Antibody variants against an HMA domain-containing protein

A surface crowded with carboxylates is awkward to bind. Each charged group is comfortable in water, and an antibody that buries one must supply salt bridges or hydrogen bonds in exchange. This HMA domain-containing protein from Bacillota poses that problem at a site where acidic residues mix with hydrophobic and basic ones along helices and loops. All structures and binding effects described here are computed, and experiments would be needed to confirm them.

Target sequence: MTVINVEGMHCEKCVERIEKAMNEAGLDYKVSLADKTVEIDGCEHCVKTAMEILDDLGFDGEIEA

Starting antibody Fv: VH: QVQLQQSGPRLVRPSQTLSLTCAISGDSSRNRGKTLSWIRQSPSRGLEWLGRTFRRGIWSNDYAVSVKSRITVNPDTSRNQFTLQLNSVTPEDTALYYCARRSRELNSLALAYWGQGTLVTVSS VL: QSALTQPASVSGSPGQSITISCTGTSSGDIDYDLFSWYQQHPDKAPKVLLYDVNKRPSGVSSRFSGSKSGNTASLTISGLQAEDQADYHCSSEDDNLHYVFGGGTKLTVL

This is the structural model for those sequences.
Amino acid sequence: MTVINVEGMHCEKCVERIEKAMNEAGLDYKVSLADKTVEIDGCEHCVKTAMEILDDLGFDGEIEA
Amino acid sequence: QVQLQQSGPRLVRPSQTLSLTCAISGDSSRNRGKTLSWIRQSPSRGLEWLGRTFRRGIWSNDYAVSVKSRITVNPDTSRNQFTLQLNSVTPEDTALYYCARRSRELNSLALAYWGQGTLVTVSS
Amino acid sequence: QSALTQPASVSGSPGQSITISCTGTSSGDIDYDLFSWYQQHPDKAPKVLLYDVNKRPSGVSSRFSGSKSGNTASLTISGLQAEDQADYHCSSEDDNLHYVFGGGTKLTVL
Repeated sequence: MTVINVEGMHCEKCVERIEKAMNEAGLDYKVSLADKTVEIDGCEHCVKTAMEILDDLGFDGEIEA
Repeated sequence: QVQLQQSGPRLVRPSQTLSLTCAISGDSSRNRGKTLSWIRQSPSRGLEWLGRTFRRGIWSNDYAVSVKSRITVNPDTSRNQFTLQLNSVTPEDTALYYCARRSRELNSLALAYWGQGTLVTVSS
Repeated sequence: QSALTQPASVSGSPGQSITISCTGTSSGDIDYDLFSWYQQHPDKAPKVLLYDVNKRPSGVSSRFSGSKSGNTASLTISGLQAEDQADYHCSSEDDNLHYVFGGGTKLTVL
């Protein structure tokens, strides 16, 4: 699991948008509004796609070290 | 700093294809290849979003309903450029055309970077 | 017609405060938390003034402030100056993240 910090994710509407887009892309993910994180289960390509989705939705995701 | 430089013809005849290019410079490696939108402005309709190209694993497009049947936006990542094509134009398509992009620094969808604008006249 | 409605024009004197409204119609699926405002001087591209209702980009004067109530966003310009004379556009996004712009407001500083 790769953890992506999403500081701009602050409401349920944000979560719904992220979930819809991640589902459409066929990604395995977990969203935590409380932690402001999106976790991706998968390869480097899956993580890159998730980062592209977050960017397109207007979020700046940062991969946790 | 990110700069969006537009080019393309200023006069197009009815029924022809309007074609504009937006070249992006000053991108950091984090921002290269990111989404871009096209917007036009006319006195009668104000600012009107036309569409965007974006990447979610693959390149995709999303277009305003009003132009969806006539519009294509194509990325050229090797030259960091995006091309707008609008087919079958009429005088109603006369407008000032902009390319625009969000800034990651704002952490928002707001369009912080705009090209200089290209006035396209559709006339016989 | 745009799903966002702005007054066509507003005027004020130097030093005064003015407010420009932007109201969503029931015909659109507008996200009222995503209101943005753009300033446009003649022959220039729009410049973002406010985003996400009330947030200012770096370099934008604190004289510009934003708020919303229900489906209406407001841009307030305090301490009006001659250089504030411009067109002002509100925008937001629908459920598909398509941008929607208001018709624009011409501000005249007398």

Residues are numbered sequentially along each chain, and antibody residues are marked VH or VL. At the start, VH arginines pair with target Glu52, Asp55, Asp56 and Asp60, while VH Leu109 and VL Leu97 rest against target Leu57. Each trial makes one swap in the template, meaning the best design so far.

1. VH p.Gly57Lys scores below the template. In CDR-H2, the backbone of VH Gly57 hydrogen-bonds to target Glu52. Lysine might seem a natural partner for that acid, but the variant has no reliably predicted binding arrangement, so its contacts cannot explain the loss.

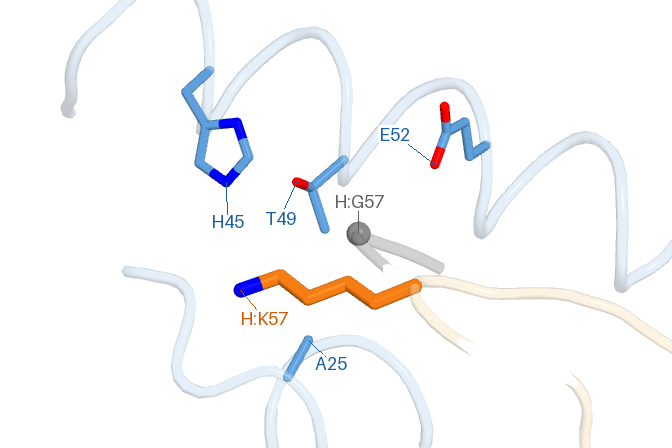
VH p.Gly57Lys near target Ala25, His45, Thr49 and Glu52, with the old residue gray, the new one orange and the target blue. Throughout, dashed lines are the polar contacts of just the one model drawn; only those that persist from model to model count as bonds in the text.

2. With VH p.Arg52Asn, predicted affinity is lower. VH Arg52, also in CDR-H2, forms a salt bridge with Asp56 on a target helix. The variant's placement is uncertain, but a shorter, neutral asparagine cannot reproduce that charge pair.

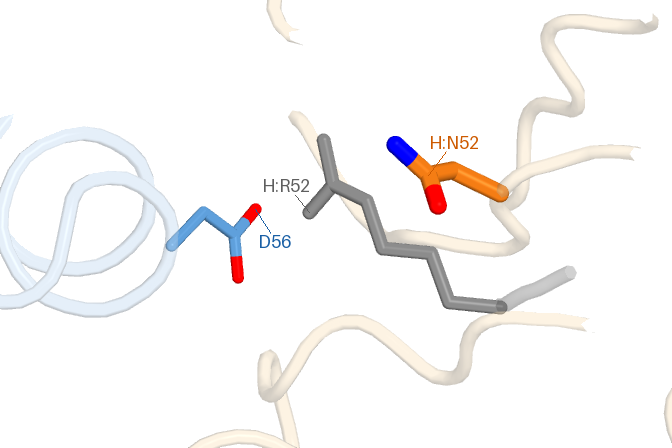
VH p.Arg52Asn beside target Asp56.

3. VH p.Gly57Arg comes out behind in the prediction. No trustworthy model shows what becomes of the backbone bond to target Glu52. As with lysine, a nearby acid is apparently not reason enough to add positive charge.

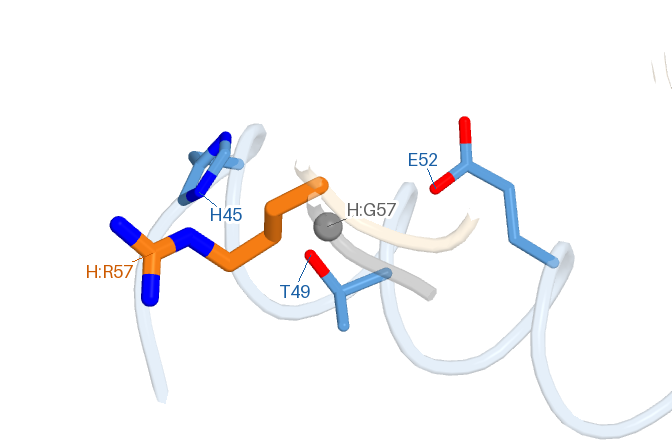
VH p.Gly57Arg laid onto the template's pose, with target His45, Thr49 and Glu52.

4. VH p.Arg52Tyr lowers predicted affinity. Tyrosine is large and can donate a hydrogen bond, yet it offers target Asp56 no countercharge. That deficit, shared with asparagine, is a plausible cause, although the new complex is too uncertain to confirm it.

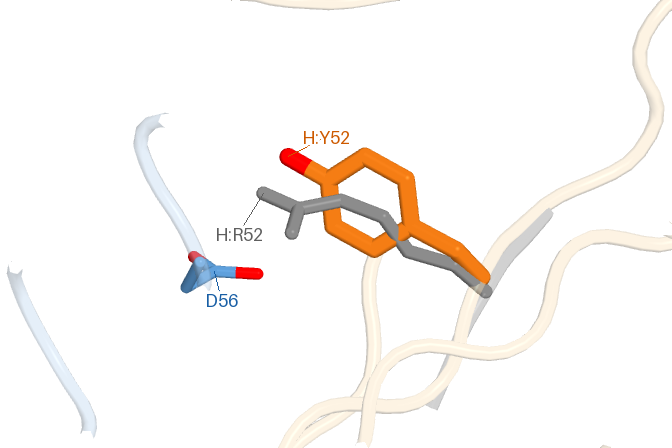
VH p.Arg52Tyr laid onto the template's pose, with target Asp56.

5. The prediction puts VH p.Gly57Leu behind the template. Leucine brings an uncharged, branched side chain to the position facing target Glu52, and again no dependable binding geometry emerges. The difficulty here therefore seems to extend beyond charge.

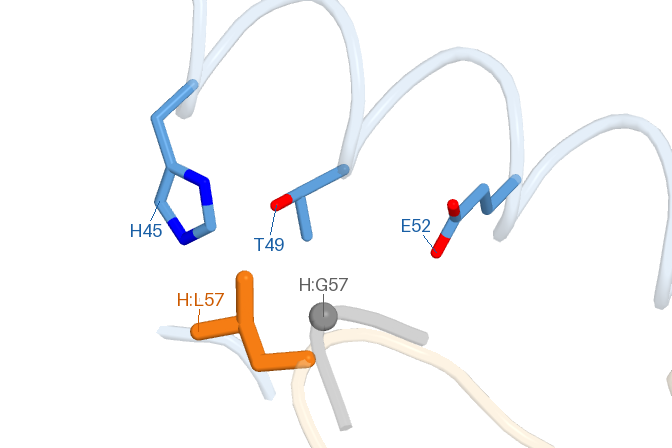
VH p.Gly57Leu near target His45, Thr49 and Glu52.

6. VH p.Gly33Ser scores above the template and is carried forward. This CDR-H1 glycine has no steady target contact, whereas serine hydrogen-bonds to target Asp55. Its neighbour VH Lys34 gains a backbone hydrogen bond to the same aspartate and a salt bridge to target Glu52. There are costs, as VH Lys34 approaches the like-charged target Lys48 and VL Asp31 loses its salt bridge to target Lys13. The added bonds along the acidic helix probably outweigh them.

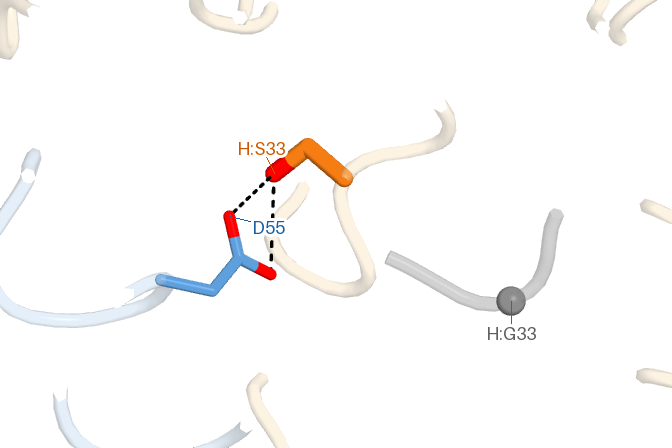
VH p.Gly33Ser beside target Asp55, with the earlier antibody laid onto the new pose.

7. VH p.Gly57Asn falls far behind the new template in the prediction. The fate of the backbone bond to target Glu52 is unknown, because the complex cannot be modelled with confidence. Since even a modest polar side chain fares badly, the loop may depend on glycine's small size or backbone freedom.

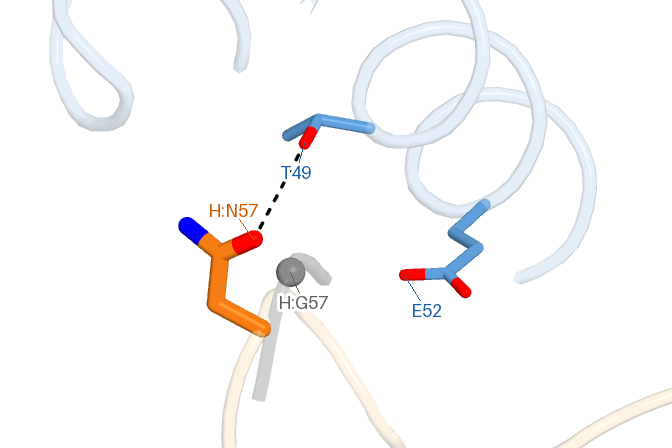
VH p.Gly57Asn near target Thr49 and Glu52.

8. For VH p.Arg56Lys, predicted affinity is much lower. The CDR-H2 arginine lies against target Ile53 and Asp56 and forms a salt bridge with the latter. Lysine keeps the contact with target Ile53 but pairs with target Glu24 instead. Conserving charge need not conserve the partner, and arginine's broad, flat guanidinium group seems better suited to target Asp56.

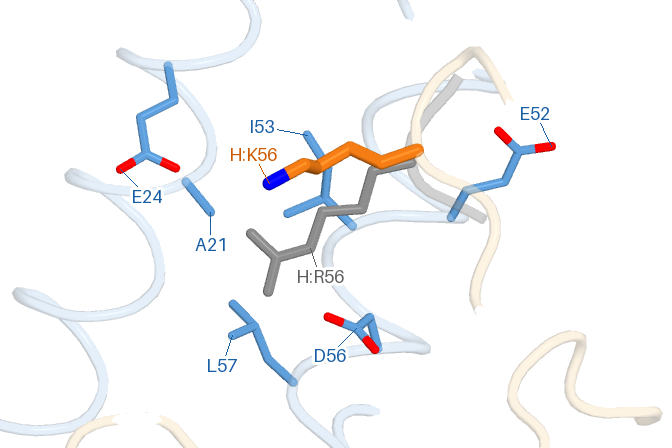
VH p.Arg56Lys among target Glu24, Ile53, Asp56 and their neighbours.

9. VH p.Lys34Arg scores far below the template. The CDR-H1 lysine bridges to target Glu52 and bonds through its backbone to target Asp55, all close to target Lys48. A bulkier cation may fit poorly among these mixed charges, though the variant gives no reliable structure to check.

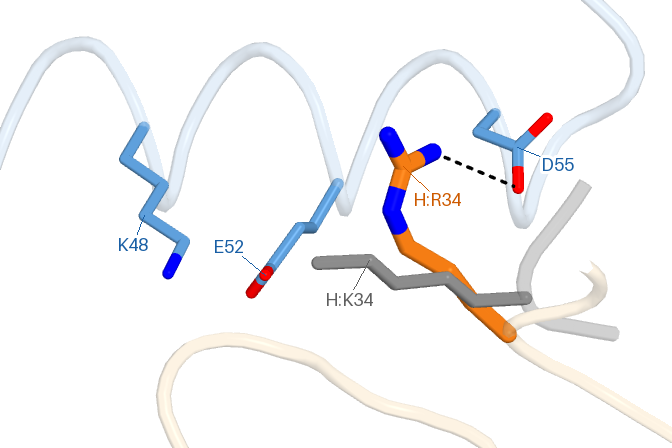
VH p.Lys34Arg with target Lys48, Glu52 and Asp55.

10. With VH p.Asn31Asp, predicted affinity is higher, and the swap joins the template. Neither residue at this CDR-H1 position touches the target steadily, and elsewhere a salt bridge from VL Asp95 to target Lys13 is lost. The contacts do not explain the gain.

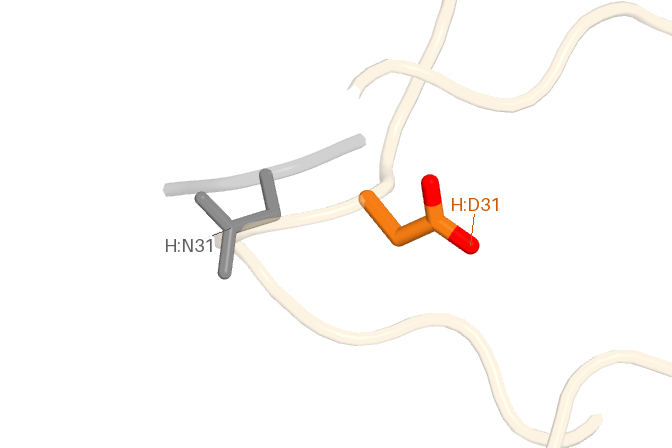
VH p.Asn31Asp, with no target residue close enough to draw.

11. VH p.Leu109Ser comes out far behind in the prediction. The CDR-H3 leucine nestles against target Leu57 and Gly58, which serine only grazes. VH Thr35 also loses a hydrogen bond to target Asp56, while VL Asp94 gains a backbone hydrogen bond to target Arg17. That gain appears to be poor compensation for giving up both a bond and hydrophobic cover at the helix end.

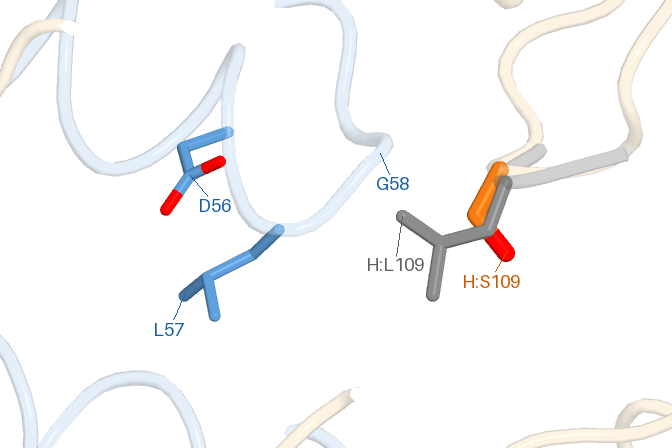
VH p.Leu109Ser with target Asp56, Leu57 and Gly58.

12. VH p.Arg52Tyr, now made in the updated template, scores far below it. The salt bridge to target Asp56 is again removed, and no convincing complex is predicted. The two retained CDR-H1 swaps do not seem to make this arginine dispensable.

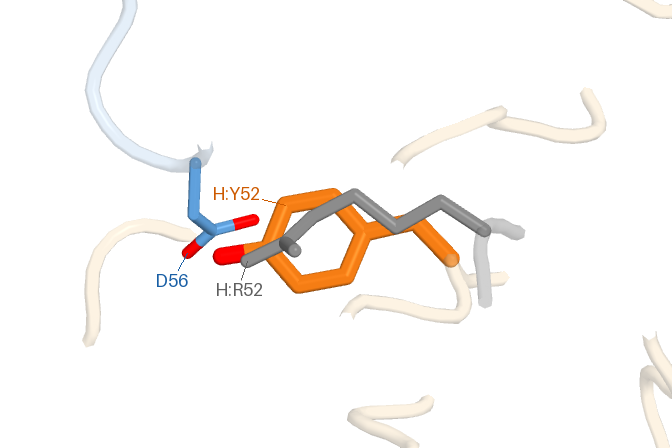
VH p.Arg52Tyr in the updated template, beside target Asp56.

13. VL p.Glu93Val comes out ahead in the prediction and is kept. The CDR-L3 glutamate has no steady target contact, and valine merely brushes target Arg17. So faint a contact explains little. Removing a negative charge may ease the approach to an acidic target, or valine may suit the loop better.

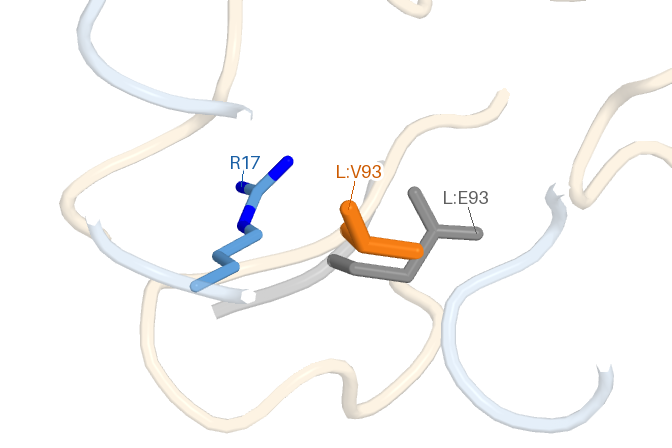
VL p.Glu93Val near target Arg17.

14. VH p.Arg56Val gives much lower predicted affinity. Valine lacks the reach and charge with which arginine spans target Ile53 and Asp56. Its own placement is unresolved, but together with the lysine result, this suggests that neither hydrophobicity nor charge alone is enough.

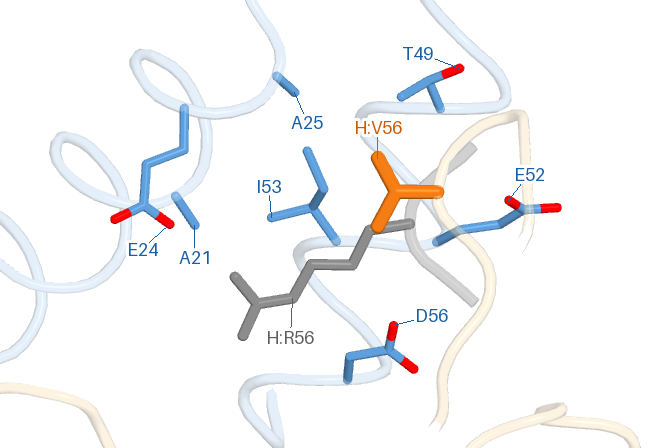
VH p.Arg56Val among target Glu52, Ile53, Asp56 and their neighbours.

15. The prediction places VH p.Thr35Ser far behind the template. The CDR-H1 threonine hydrogen-bonds to target Asp56, whereas serine makes only glancing contact with target Asp55 and Asp56. Both have a hydroxyl, so threonine's extra methyl group probably helps hold it in a bonding orientation.

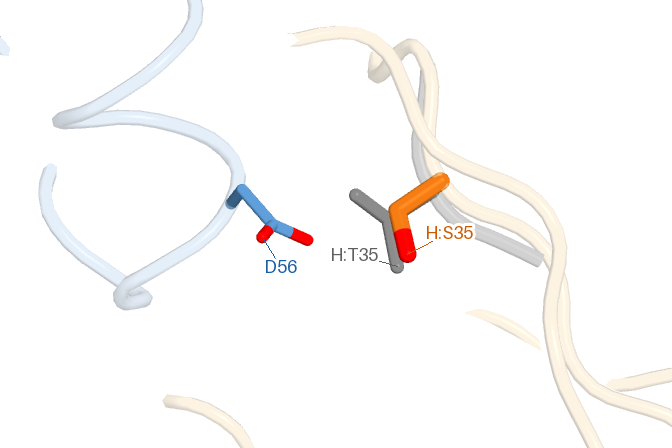
VH p.Thr35Ser beside target Asp56.

16. VH p.Gly57Leu, repeated in the current template, scores far below it. This time the model shows the backbone bond to target Glu52 surviving, while neighbouring VH Arg56 loses its packing against target Asp56. A side chain here may disturb how the loop sits, which would fit all four replacements tried.

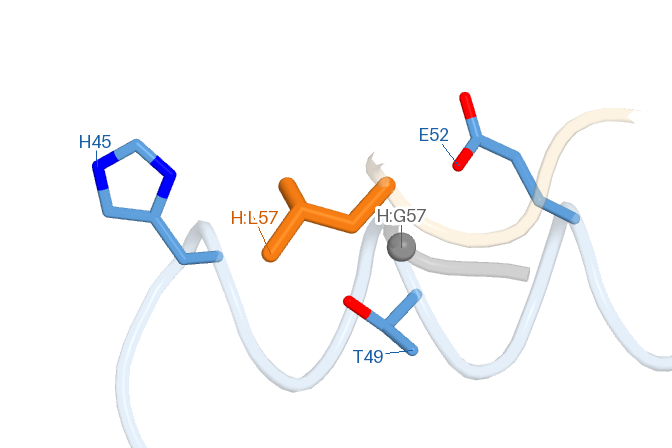
VH p.Gly57Leu in the current template, near target His45, Thr49 and Glu52.

The best design overall is the template from trial 13, carrying VH p.Asn31Asp/p.Gly33Ser and VL p.Glu93Val. Its predicted affinity is far higher than that of the start. Its interface is modelled with confidence and again includes the salt bridge from VL Asp95 to target Lys13.

Final antibody Fv: VH: QVQLQQSGPRLVRPSQTLSLTCAISGDSSRDRSKTLSWIRQSPSRGLEWLGRTFRRGIWSNDYAVSVKSRITVNPDTSRNQFTLQLNSVTPEDTALYYCARRSRELNSLALAYWGQGTLVTVSS VL: QSALTQPASVSGSPGQSITISCTGTSSGDIDYDLFSWYQQHPDKAPKVLLYDVNKRPSGVSSRFSGSKSGNTASLTISGLQAEDQADYHCSSVDDNLHYVFGGGTKLTVL

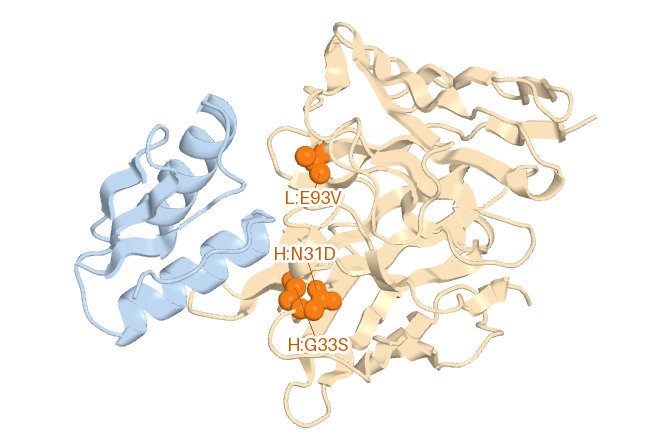
The whole final complex, with the target pale blue, the antibody pale orange and the side chains that differ from the start as orange spheres.

Against this target, the predictions favor precisely placed positive charge. Target Asp56 is best served by VH Arg52 and Arg56 together with the hydroxyl of VH Thr35. Target Asp55 takes a hydrogen bond from the small VH Ser33, and target Glu52 pairs with VH Lys34, where lysine is preferred to arginine. Other modelled salt bridges, untested by swaps, join VH Arg55 to target Glu52, VH Arg102 to target Asp55, and VH Arg30 and Arg104 to target Asp60.

Beside that network, the favored design covers target Leu57 with the hydrophobic VH Leu109 and VL Leu97. VH Arg102, Asn107 and Ser108 hydrogen-bond to the target backbone from Gly58 to Asp60, while VL Asp31 and Asp95 meet target Arg17 and Lys13, respectively. VH Asp31 and VL Val93 are also preferred, for reasons the contacts leave open.

The predictions argue against adding a side chain at VH Gly57, trading VH Leu109 for a small polar residue, or removing either arginine from target Asp56. They also caution against treating similar residues as interchangeable, since exchanging lysine and arginine, or threonine for serine, is very costly at the contact positions tested.